The target is an anti-sigma factor antagonist from Streptomycetaceae.

Target sequence: MPEYALTIEVRTRPVGVTVVALAGELDHHTAPRLHRAVERTAEDLPLVLDLTRLGFCDSVGVAELLFAFRRTRAAGTSLALAGTSPDLGRLLAMAGVDGLLPSHDTVDAAVGALHRGG

Starting binder sequence: LSASDFPLEEQIKAVRNFLNAVHWYYKQGLFDKKEMFDLADEVLEKVSPEVREELRPEVKEFN

Predicted complex (target, then binder):
């Protein structure tokens, strides 16, 4: 798959939460772009990964989600997912990492949870 | 859903695929060696002892 099969939009909400919205496919072709985008976000803000428009995610994609989680934890902030598909939920559960990646149904719910907690 | 809701063989395959993805990230220069092993170890700590025993030797061979 071409690396441009993933659209990445980065916005910081007025309440001080960064939202990185993904559309398309997250795999070995596209994950390096997300990796670099996450590295450019403010380390001291909570991070929401908006997966509501993500159509595919494999184990390489999961590695990137966990990188983002560990980066926020190392900086003393937090991460949440929005819109995890049933297929991704099963992949996270089988790999034993779903407890590290809190998920919410919507971006607004994820932002609200992180704003109040951090 | 939890990992224990799946057959052991499926759990091993999913975790192996994830660990190989972490190794691939290191080989691409996206992780350094410490990040690779730290993430692999964190995942191995979360899985059942049976999955851990199967896969820890494979992680030790990452280079």
């Amino acid at each position: 798959m071409p690396e441009y099969a993933l659209t990445i939009e980065v916005r910081t909400r007025p309440v001080g939460v960064t939202v990185v919205a993904l559309a398309g496919e997250l795999d070995h072709h596209t994950a390096p772009r997300l990796h670099r985008a996450v590295e450019r976000t403010a380390e001291d803000l909570p991070l929401v990964l908006d997966l509501t428009r993500l159509g595919f995610c494999d184990s390489v994609g999961v590695a990137e989600l966990l990188f983002a989680f560990r980066r926020t934890r190392a900086a003393g902030t937090s991460l949440a997912l929005a819109g995890t598909s049933p297929d991704l939920g099963r992949l996270l559960a089988m790999a034993g990492v779903d407890g590290l990646l809190p998920s919410h149904d919507t971006v607004d719910a994820a932002v609200g949870a992180l704003h109040r907690g951090g | 859903l939890s990992a224990s809701d799946f057959p052991l063989e499926e759990q091993i395959k999913a975790v192996r695929n994830f660990l190989n993805a972490v190794h691939w990230y290191y080989k691409q220069g996206l992780f350094d060696k410490k990040e690779m092993f730290d993430l692999a170890d964190e995942v191995l700590e979360k899985v059942s002892p049976e999955v851990r025993e199967e896969l820890r030797p494979e992680v030790k061979e990452f280079n």

All structures and binding effects described here are computed predictions, not experimental measurements.

## Mutant 1: E10Q and A21G

In the binder's first helix, Glu10 grazes the target's Met94, and Ala21 sits against its Ser59 and Val60. What do E10Q and A21G do together?

Computed binding goes down, so the starting design stays. Gln10 remains peripheral, while Gly21 only brushes target Val60 and Ala63. Losing alanine's methyl group and helix preference is the likelier cause, though neither edit is tested alone.

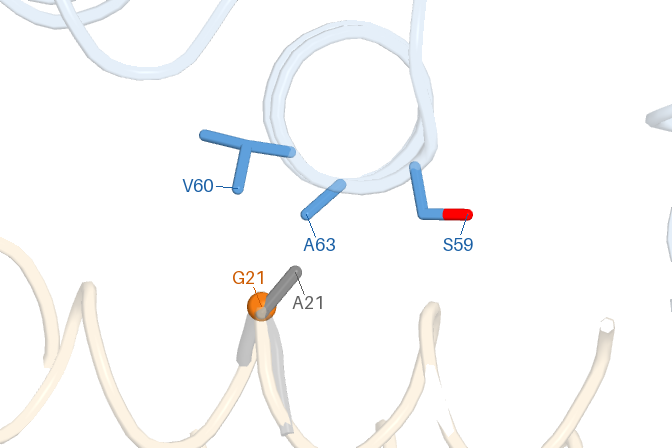
A21G is shown with the old residue in gray, the new one in orange, and target Ser59, Val60 and Ala63 in blue. The close-ups each come from a single predicted structure, whose polar contacts are dashed; the text follows the consensus of the predictions, so the two can differ.

## Mutant 2: L30N

Binder loop residue Leu30 rests on target Pro32 and His35, and its backbone hydrogen-bonds to His35. How does L30N fare?

Predicted binding is weaker, and the edit is dropped. Asn30 hardly reaches either residue, and binder Tyr25 and Phe31 also lose their packing against His35. This patch probably needs leucine's nonpolar bulk.

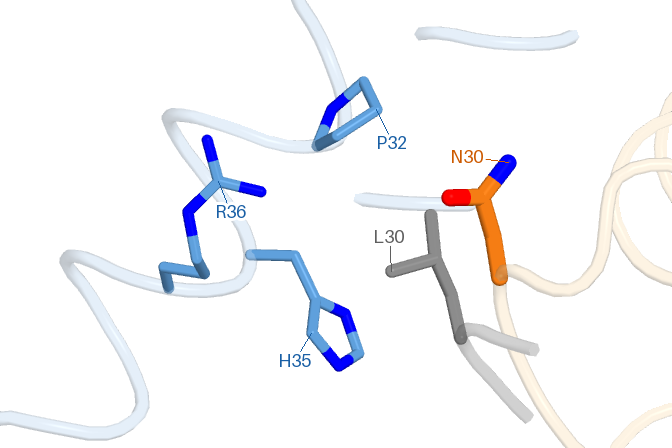
L30N appears beside target Pro32, His35 and Arg36.

## Mutant 3: L30Q and D38Y

Binder Leu30 covers target Pro32 and His35, while Asp38, in the binder's second helix, forms a salt bridge with target Arg70. What follows from L30Q with D38Y?

Computed binding goes down sharply, and neither edit is kept. Gln30 touches and hydrogen-bonds to His35 but leaves Pro32, and Tyr38 lies against Arg70 without pairing charges. Either loss could contribute.

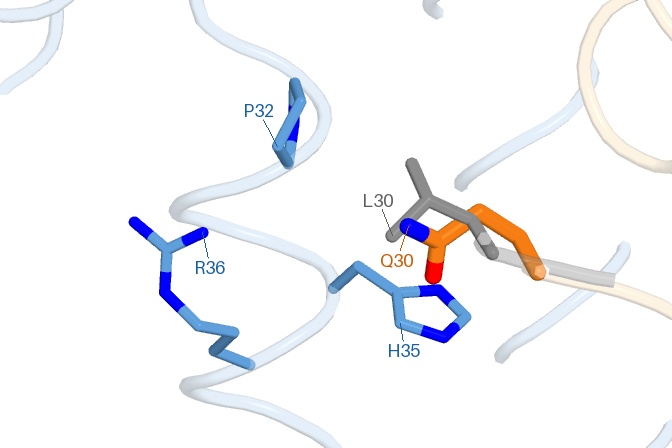
L30Q is drawn with target Pro32, His35 and Arg36.

## Mutant 4: L39W

Leu39, in the binder's second helix, contacts target Leu66 and Arg70. What is the effect of L39W?

The mutant is set aside, with weaker predicted binding than the start. Trp39 keeps the same partners, but hydrogen bonds disappear between binder Tyr25 and target Ala31, and between binder Leu30 and target His35. The large ring may nudge the binder out of position.

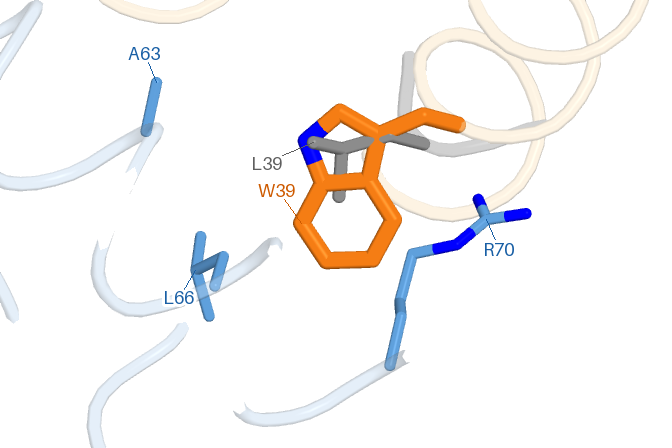
L39W is shown among target Ala63, Leu66 and Arg70.

## Mutant 5: K46Q

Farther along that binder helix, Lys46 leans on target Leu100. What happens with K46Q?

Predicted binding is much stronger, making this the best design so far. Gln46 still meets Leu100. Binder Trp24 gains target Pro32, and binder Tyr25 moves a hydrogen bond from the backbone of target Ala31 to that of Val60. Removing a positive charge may suit a helix that faces target Arg70 and Arg73, though the contact at position 46 does not explain the gain.

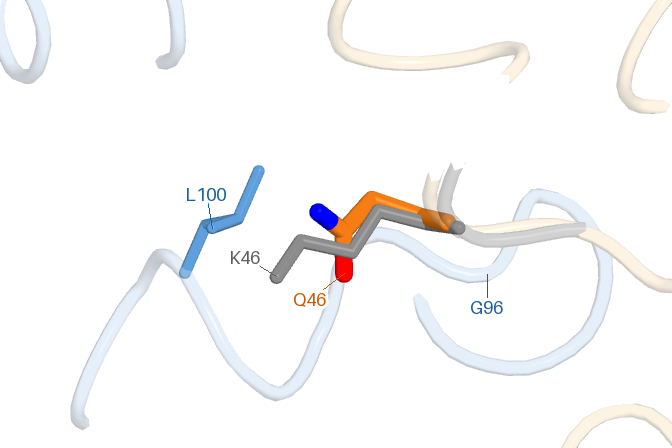
K46Q appears with target Gly96 and Leu100.

## Mutant 6: F31W and E42D

Binder loop residue Phe31 touches target His35 and Phe67, and Glu42 in the second helix forms salt bridges with target Arg70 and Arg73. How do F31W and E42D compare with the best design so far?

Computed binding goes down steeply, and both are discarded. Trp31 keeps Phe67 but loses His35, while Asp42 retains its salt bridges. The bigger ring or the shorter acid might strain the fit, but their effects cannot be separated.

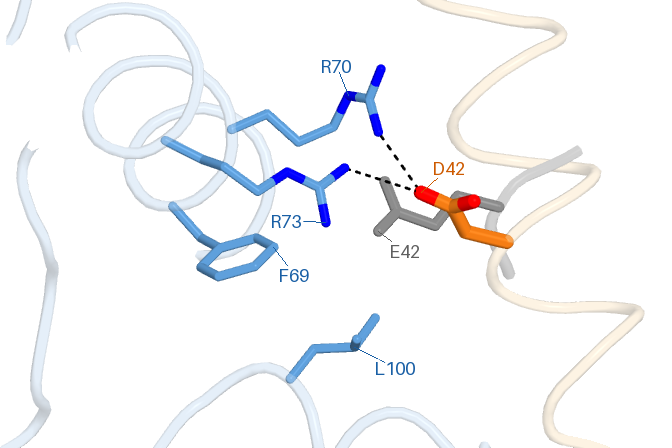
E42D is drawn with target Phe69, Arg70, Arg73 and Leu100.

## Mutant 7: Y25F and V43I

Tyr25, in the binder's first helix, lies on target Val60, Ala63 and Glu64, hydrogen-bonding to Glu64 and the Val60 backbone. Val43, in the second, touches target Val97. What comes of Y25F with V43I?

Computed binding goes up, and both edits join K46Q. Phe25 gives up the hydrogen bonds but keeps the packing and adds target His35. Ile43 meets target Leu66, while binder Phe18 shifts toward target Ser59, Leu91 and Ala95. Improved nonpolar packing from either edit is a plausible reason.

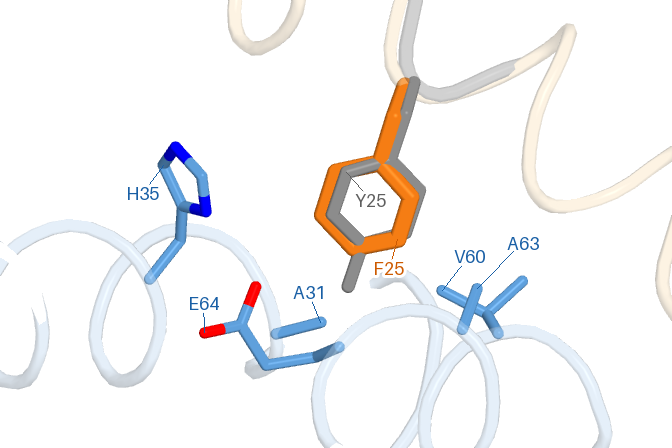
Y25F is shown near target His35, Val60, Ala63 and Glu64.

## Mutant 8: F6L and F25V

Phe6, in the binder's opening loop, contacts target Ala93 and Met94, while binder Phe25 spans target His35, Val60, Ala63 and Glu64. Where do F6L and F25V lead?

Predicted binding is much weaker, so both phenylalanines stay. Leu6 holds only Met94, and Val25 merely skims Val60, Ala63 and Glu64. Valine is probably too short to replace the ring, though F6L may share the cost.

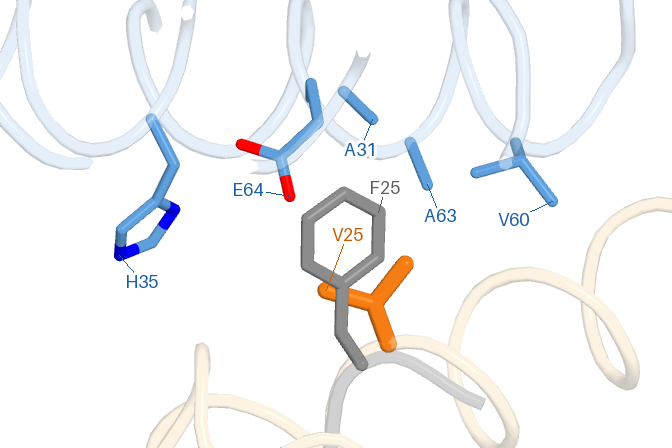
F25V appears near target His35, Val60, Ala63 and Glu64.

## Mutant 9: V15M and F18W

In the binder's first helix, Val15 touches target Ala95, and Phe18 nestles among target Ser59, Val62, Leu91, Ala95 and Val97. What do V15M and F18W bring?

Computed binding goes down a long way, and the pair is dropped. The mutant cannot be placed reliably on the target, so its contacts are unknown. Crowding by the larger side chains is only a possibility.

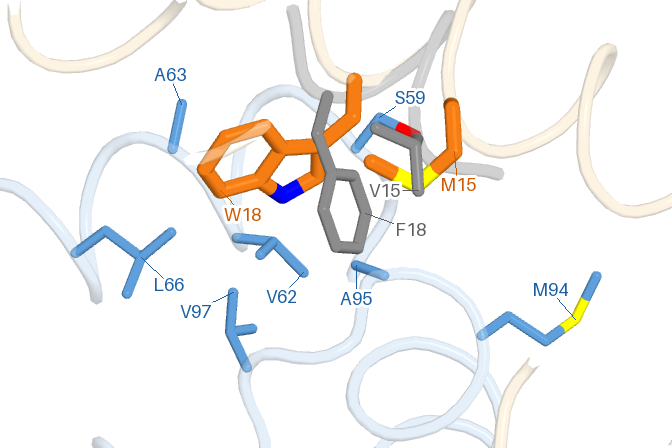
F18W and V15M are drawn with target residues including Val62, Leu66, Ala95 and Val97.

## Mutant 10: A21F and D38Q

Binder Ala21 sits against target Ser59 and Val60, and binder Asp38 pairs with target Arg70. How does the design respond to A21F and D38Q?

Its predicted binding is far weaker, and neither edit survives. Phe21 keeps alanine's partners, and Gln38 hydrogen-bonds to Arg70. However, binder Trp24 loses target Val60, and binder Phe25 loses target His35 and Ala63, suggesting that the new ring props the first helix away.

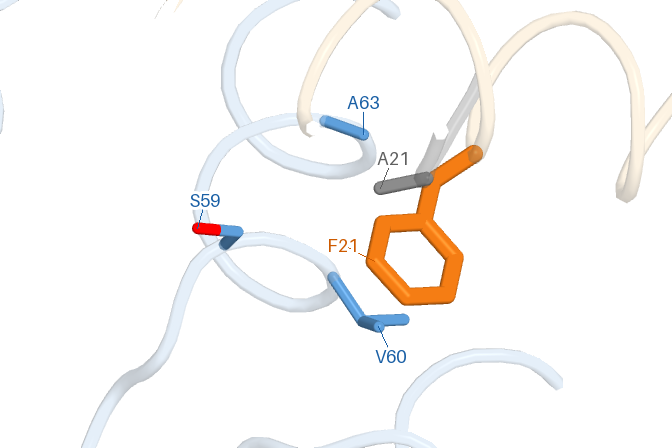
A21F is shown beside target Ser59, Val60 and Ala63.

## Mutant 11: E42Q

Binder Glu42 pairs its charge with target Arg70 and Arg73. What does E42Q do?

Computed binding is essentially unchanged, and Glu42 stays. Gln42 hydrogen-bonds to Arg70 and rests against it and target Leu100. These contacts may make up for the salt bridges, which appear dispensable here.

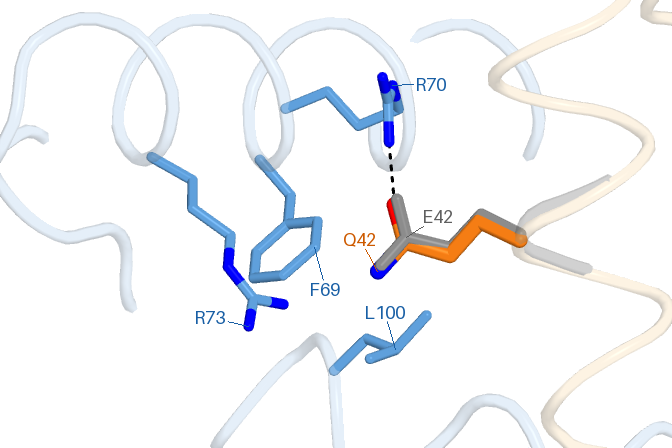
E42Q appears with target Phe69, Arg70, Arg73 and Leu100.

## Mutant 12: F18L and F31V

Binder Phe18 contacts target Ser59, Val62, Leu91, Ala95 and Val97, while binder Phe31 meets target His35 and Phe67. What results from F18L with F31V?

Predicted binding is stronger, and this becomes the best design so far. Leu18 settles among target Val62, Ala63, Leu66 and Val97. Val31 keeps only Phe67, which binder Val22 and Phe25 now reach too. Smaller side chains may let the first helix seat more snugly, though neither edit can be credited alone.

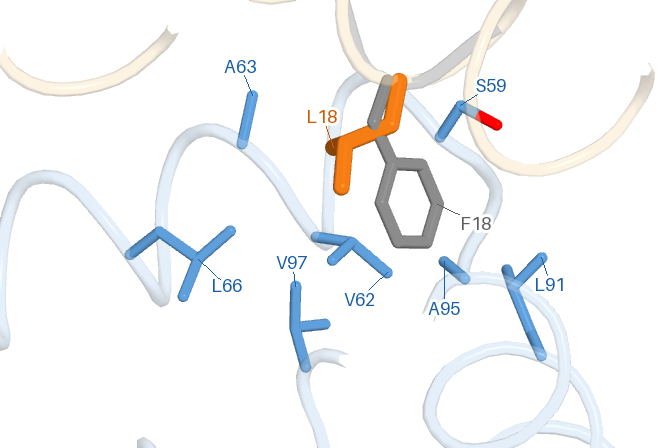
F18L is drawn among target residues including Val62, Ala63, Leu66 and Val97.

## Mutant 13: D38K

Binder Asp38 makes a salt bridge with target Arg70. What happens when D38K reverses its charge?

Predicted binding holds about level, and Asp38 is retained. Lys38 scarcely contacts Arg70, so the bridge seems to add little. This hints that L30Q and A21F drove the losses in mutants 3 and 10, although those had different backgrounds and different residues at position 38.

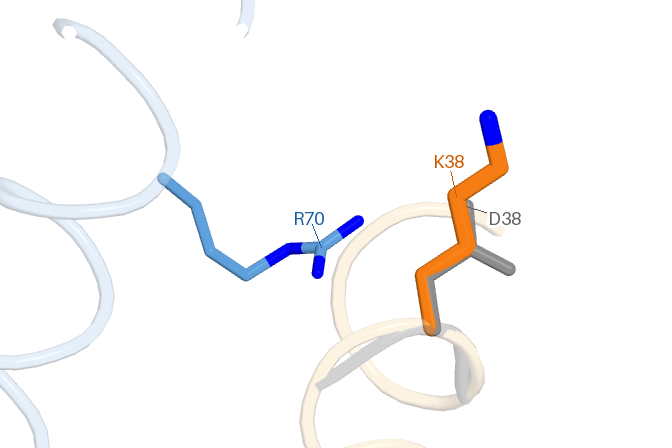
D38K is shown with target Arg70.

## Mutant 14: E35P and L39P

In the binder's second helix, Glu35 brushes target Phe67, and Leu39 lies against target Leu66, Phe67 and Arg70. How do E35P and L39P fare?

Computed binding goes down heavily, and both are rejected. Pro35 makes no lasting contact, and Pro39 meets target Ala95 instead of leucine's partners. Binder Leu18 and Phe25 also lose some packing. Proline lacks the backbone hydrogen that helices rely on, so the helix probably distorts.

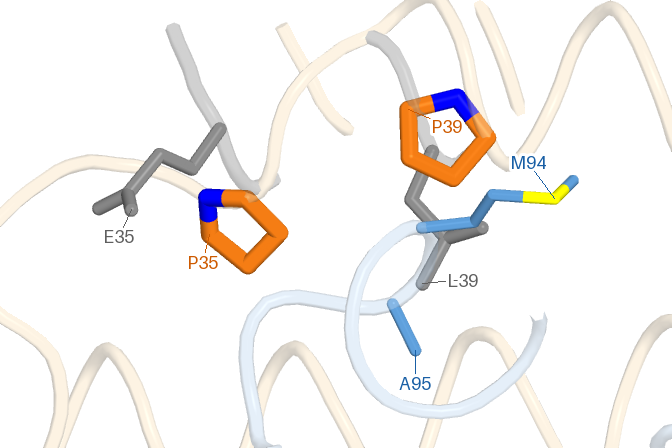
L39P and E35P appear with target Met94 and Ala95, with the old binder overlaid on the new pose.

## Mutant 15: L1V and F25H

Leu1, at the binder's tip, touches target Arg90 and Ala93, while binder Phe25 covers target His35, Val60, Ala63, Glu64 and Phe67. What is the effect of L1V with F25H?

Computed binding hardly moves, and neither is adopted. Val1 only grazes target Ala93 and Asp98. Binder His25 loses target His35 but keeps the other partners and hydrogen-bonds to Glu64, so its flat ring seems a fair substitute.

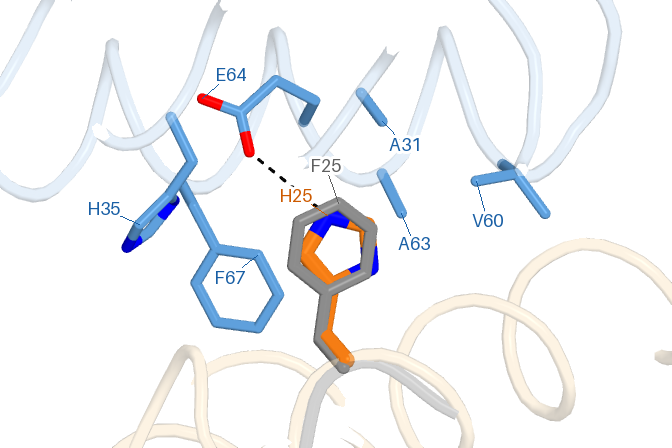
F25H is drawn near target Val60, Ala63, Glu64 and Phe67.

## Mutant 16: W24F and F25H

Trp24, in the binder's first helix, rests on target His28, Pro32 and Val60, beside binder Phe25 on the patch around target Ala63. What if W24F accompanies F25H?

Predicted binding is again similar, and the best design so far stands. Phe24 keeps His28 and Val60 but loses Pro32, while His25 hydrogen-bonds to target Glu64. A smaller aromatic ring apparently suffices at position 24 in this pairing.

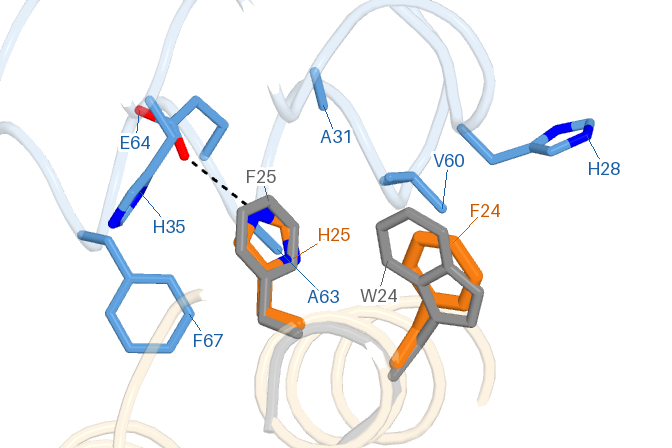
W24F and F25H are shown with target residues including His28, Val60 and Glu64.

## Mutant 17: F25H and Q46N

Binder Phe25 occupies the patch around target Ala63 and Glu64, and binder Gln46 touches target Leu100. What do F25H and Q46N yield?

There is little change in computed binding, and neither carries forward. His25 again bonds to Glu64, and Asn46 keeps Leu100. This fits the idea that neutrality matters more than length at position 46.

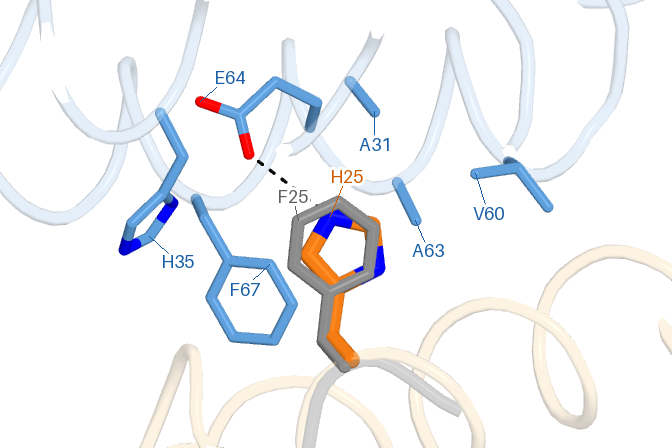
F25H appears among target His35, Val60, Ala63, Glu64 and Phe67.

## Mutant 18: E10P and E42R

Binder Glu10 skims target Met94, while binder Glu42 bridges to target Arg70 and Arg73 and touches Leu100. What follows from E10P with E42R?

Predicted binding is weaker, so both are dropped. Pro10 remains peripheral. Arg42 keeps Leu100 but brings a positive charge near Arg70, which also loses its bridge to binder Asp38. Repulsion is a likely cause, though proline in the first helix may contribute.

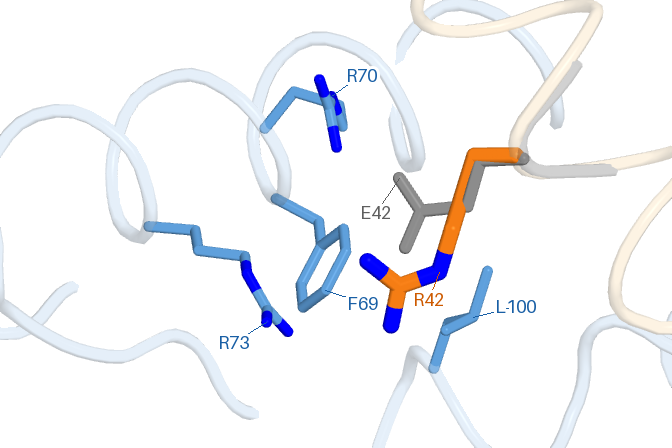
E42R is drawn with target Phe69, Arg70, Arg73 and Leu100.

## What the predictions favor

The best design overall is mutant 12, carrying F18L, Y25F, F31V, V43I and K46Q. Its predicted binding is much stronger than the start's, and its interface is modelled with confidence.

Final sequence: LSASDFPLEEQIKAVRNLLNAVHWFYKQGLVDKKEMFDLADEILEQVSPEVREELRPEVKEFN

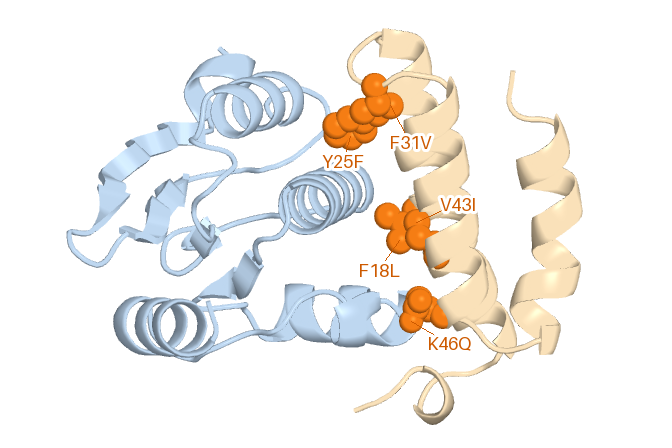
The final complex shows the target in pale blue and the binder in pale orange, with side chains that differ from the start as orange spheres.

The predictions favor a largely nonpolar binder face over target Val60, Ala63, Leu66, Phe67 and Val97. On the binder's first helix, that means leucine at 18, alanine at 21 and flat rings at 24 and 25. The connecting loop does best with Leu30 over target Pro32 and His35, and it accepts valine at 31. On the second helix, Leu39 and Ile43 cover target Leu66, and a neutral amide replacing lysine at 46 gives the clearest single gain. The salt bridges from binder positions 38 and 42 each appear dispensable alone.

The predictions argue against asparagine at binder position 30 and tryptophan at 39. Less certainly, because these edits come in pairs, they disfavor glutamine at 30, glycine or phenylalanine at 21, valine at 25, tryptophan at 18 or 31, arginine at 42, and proline within the helices.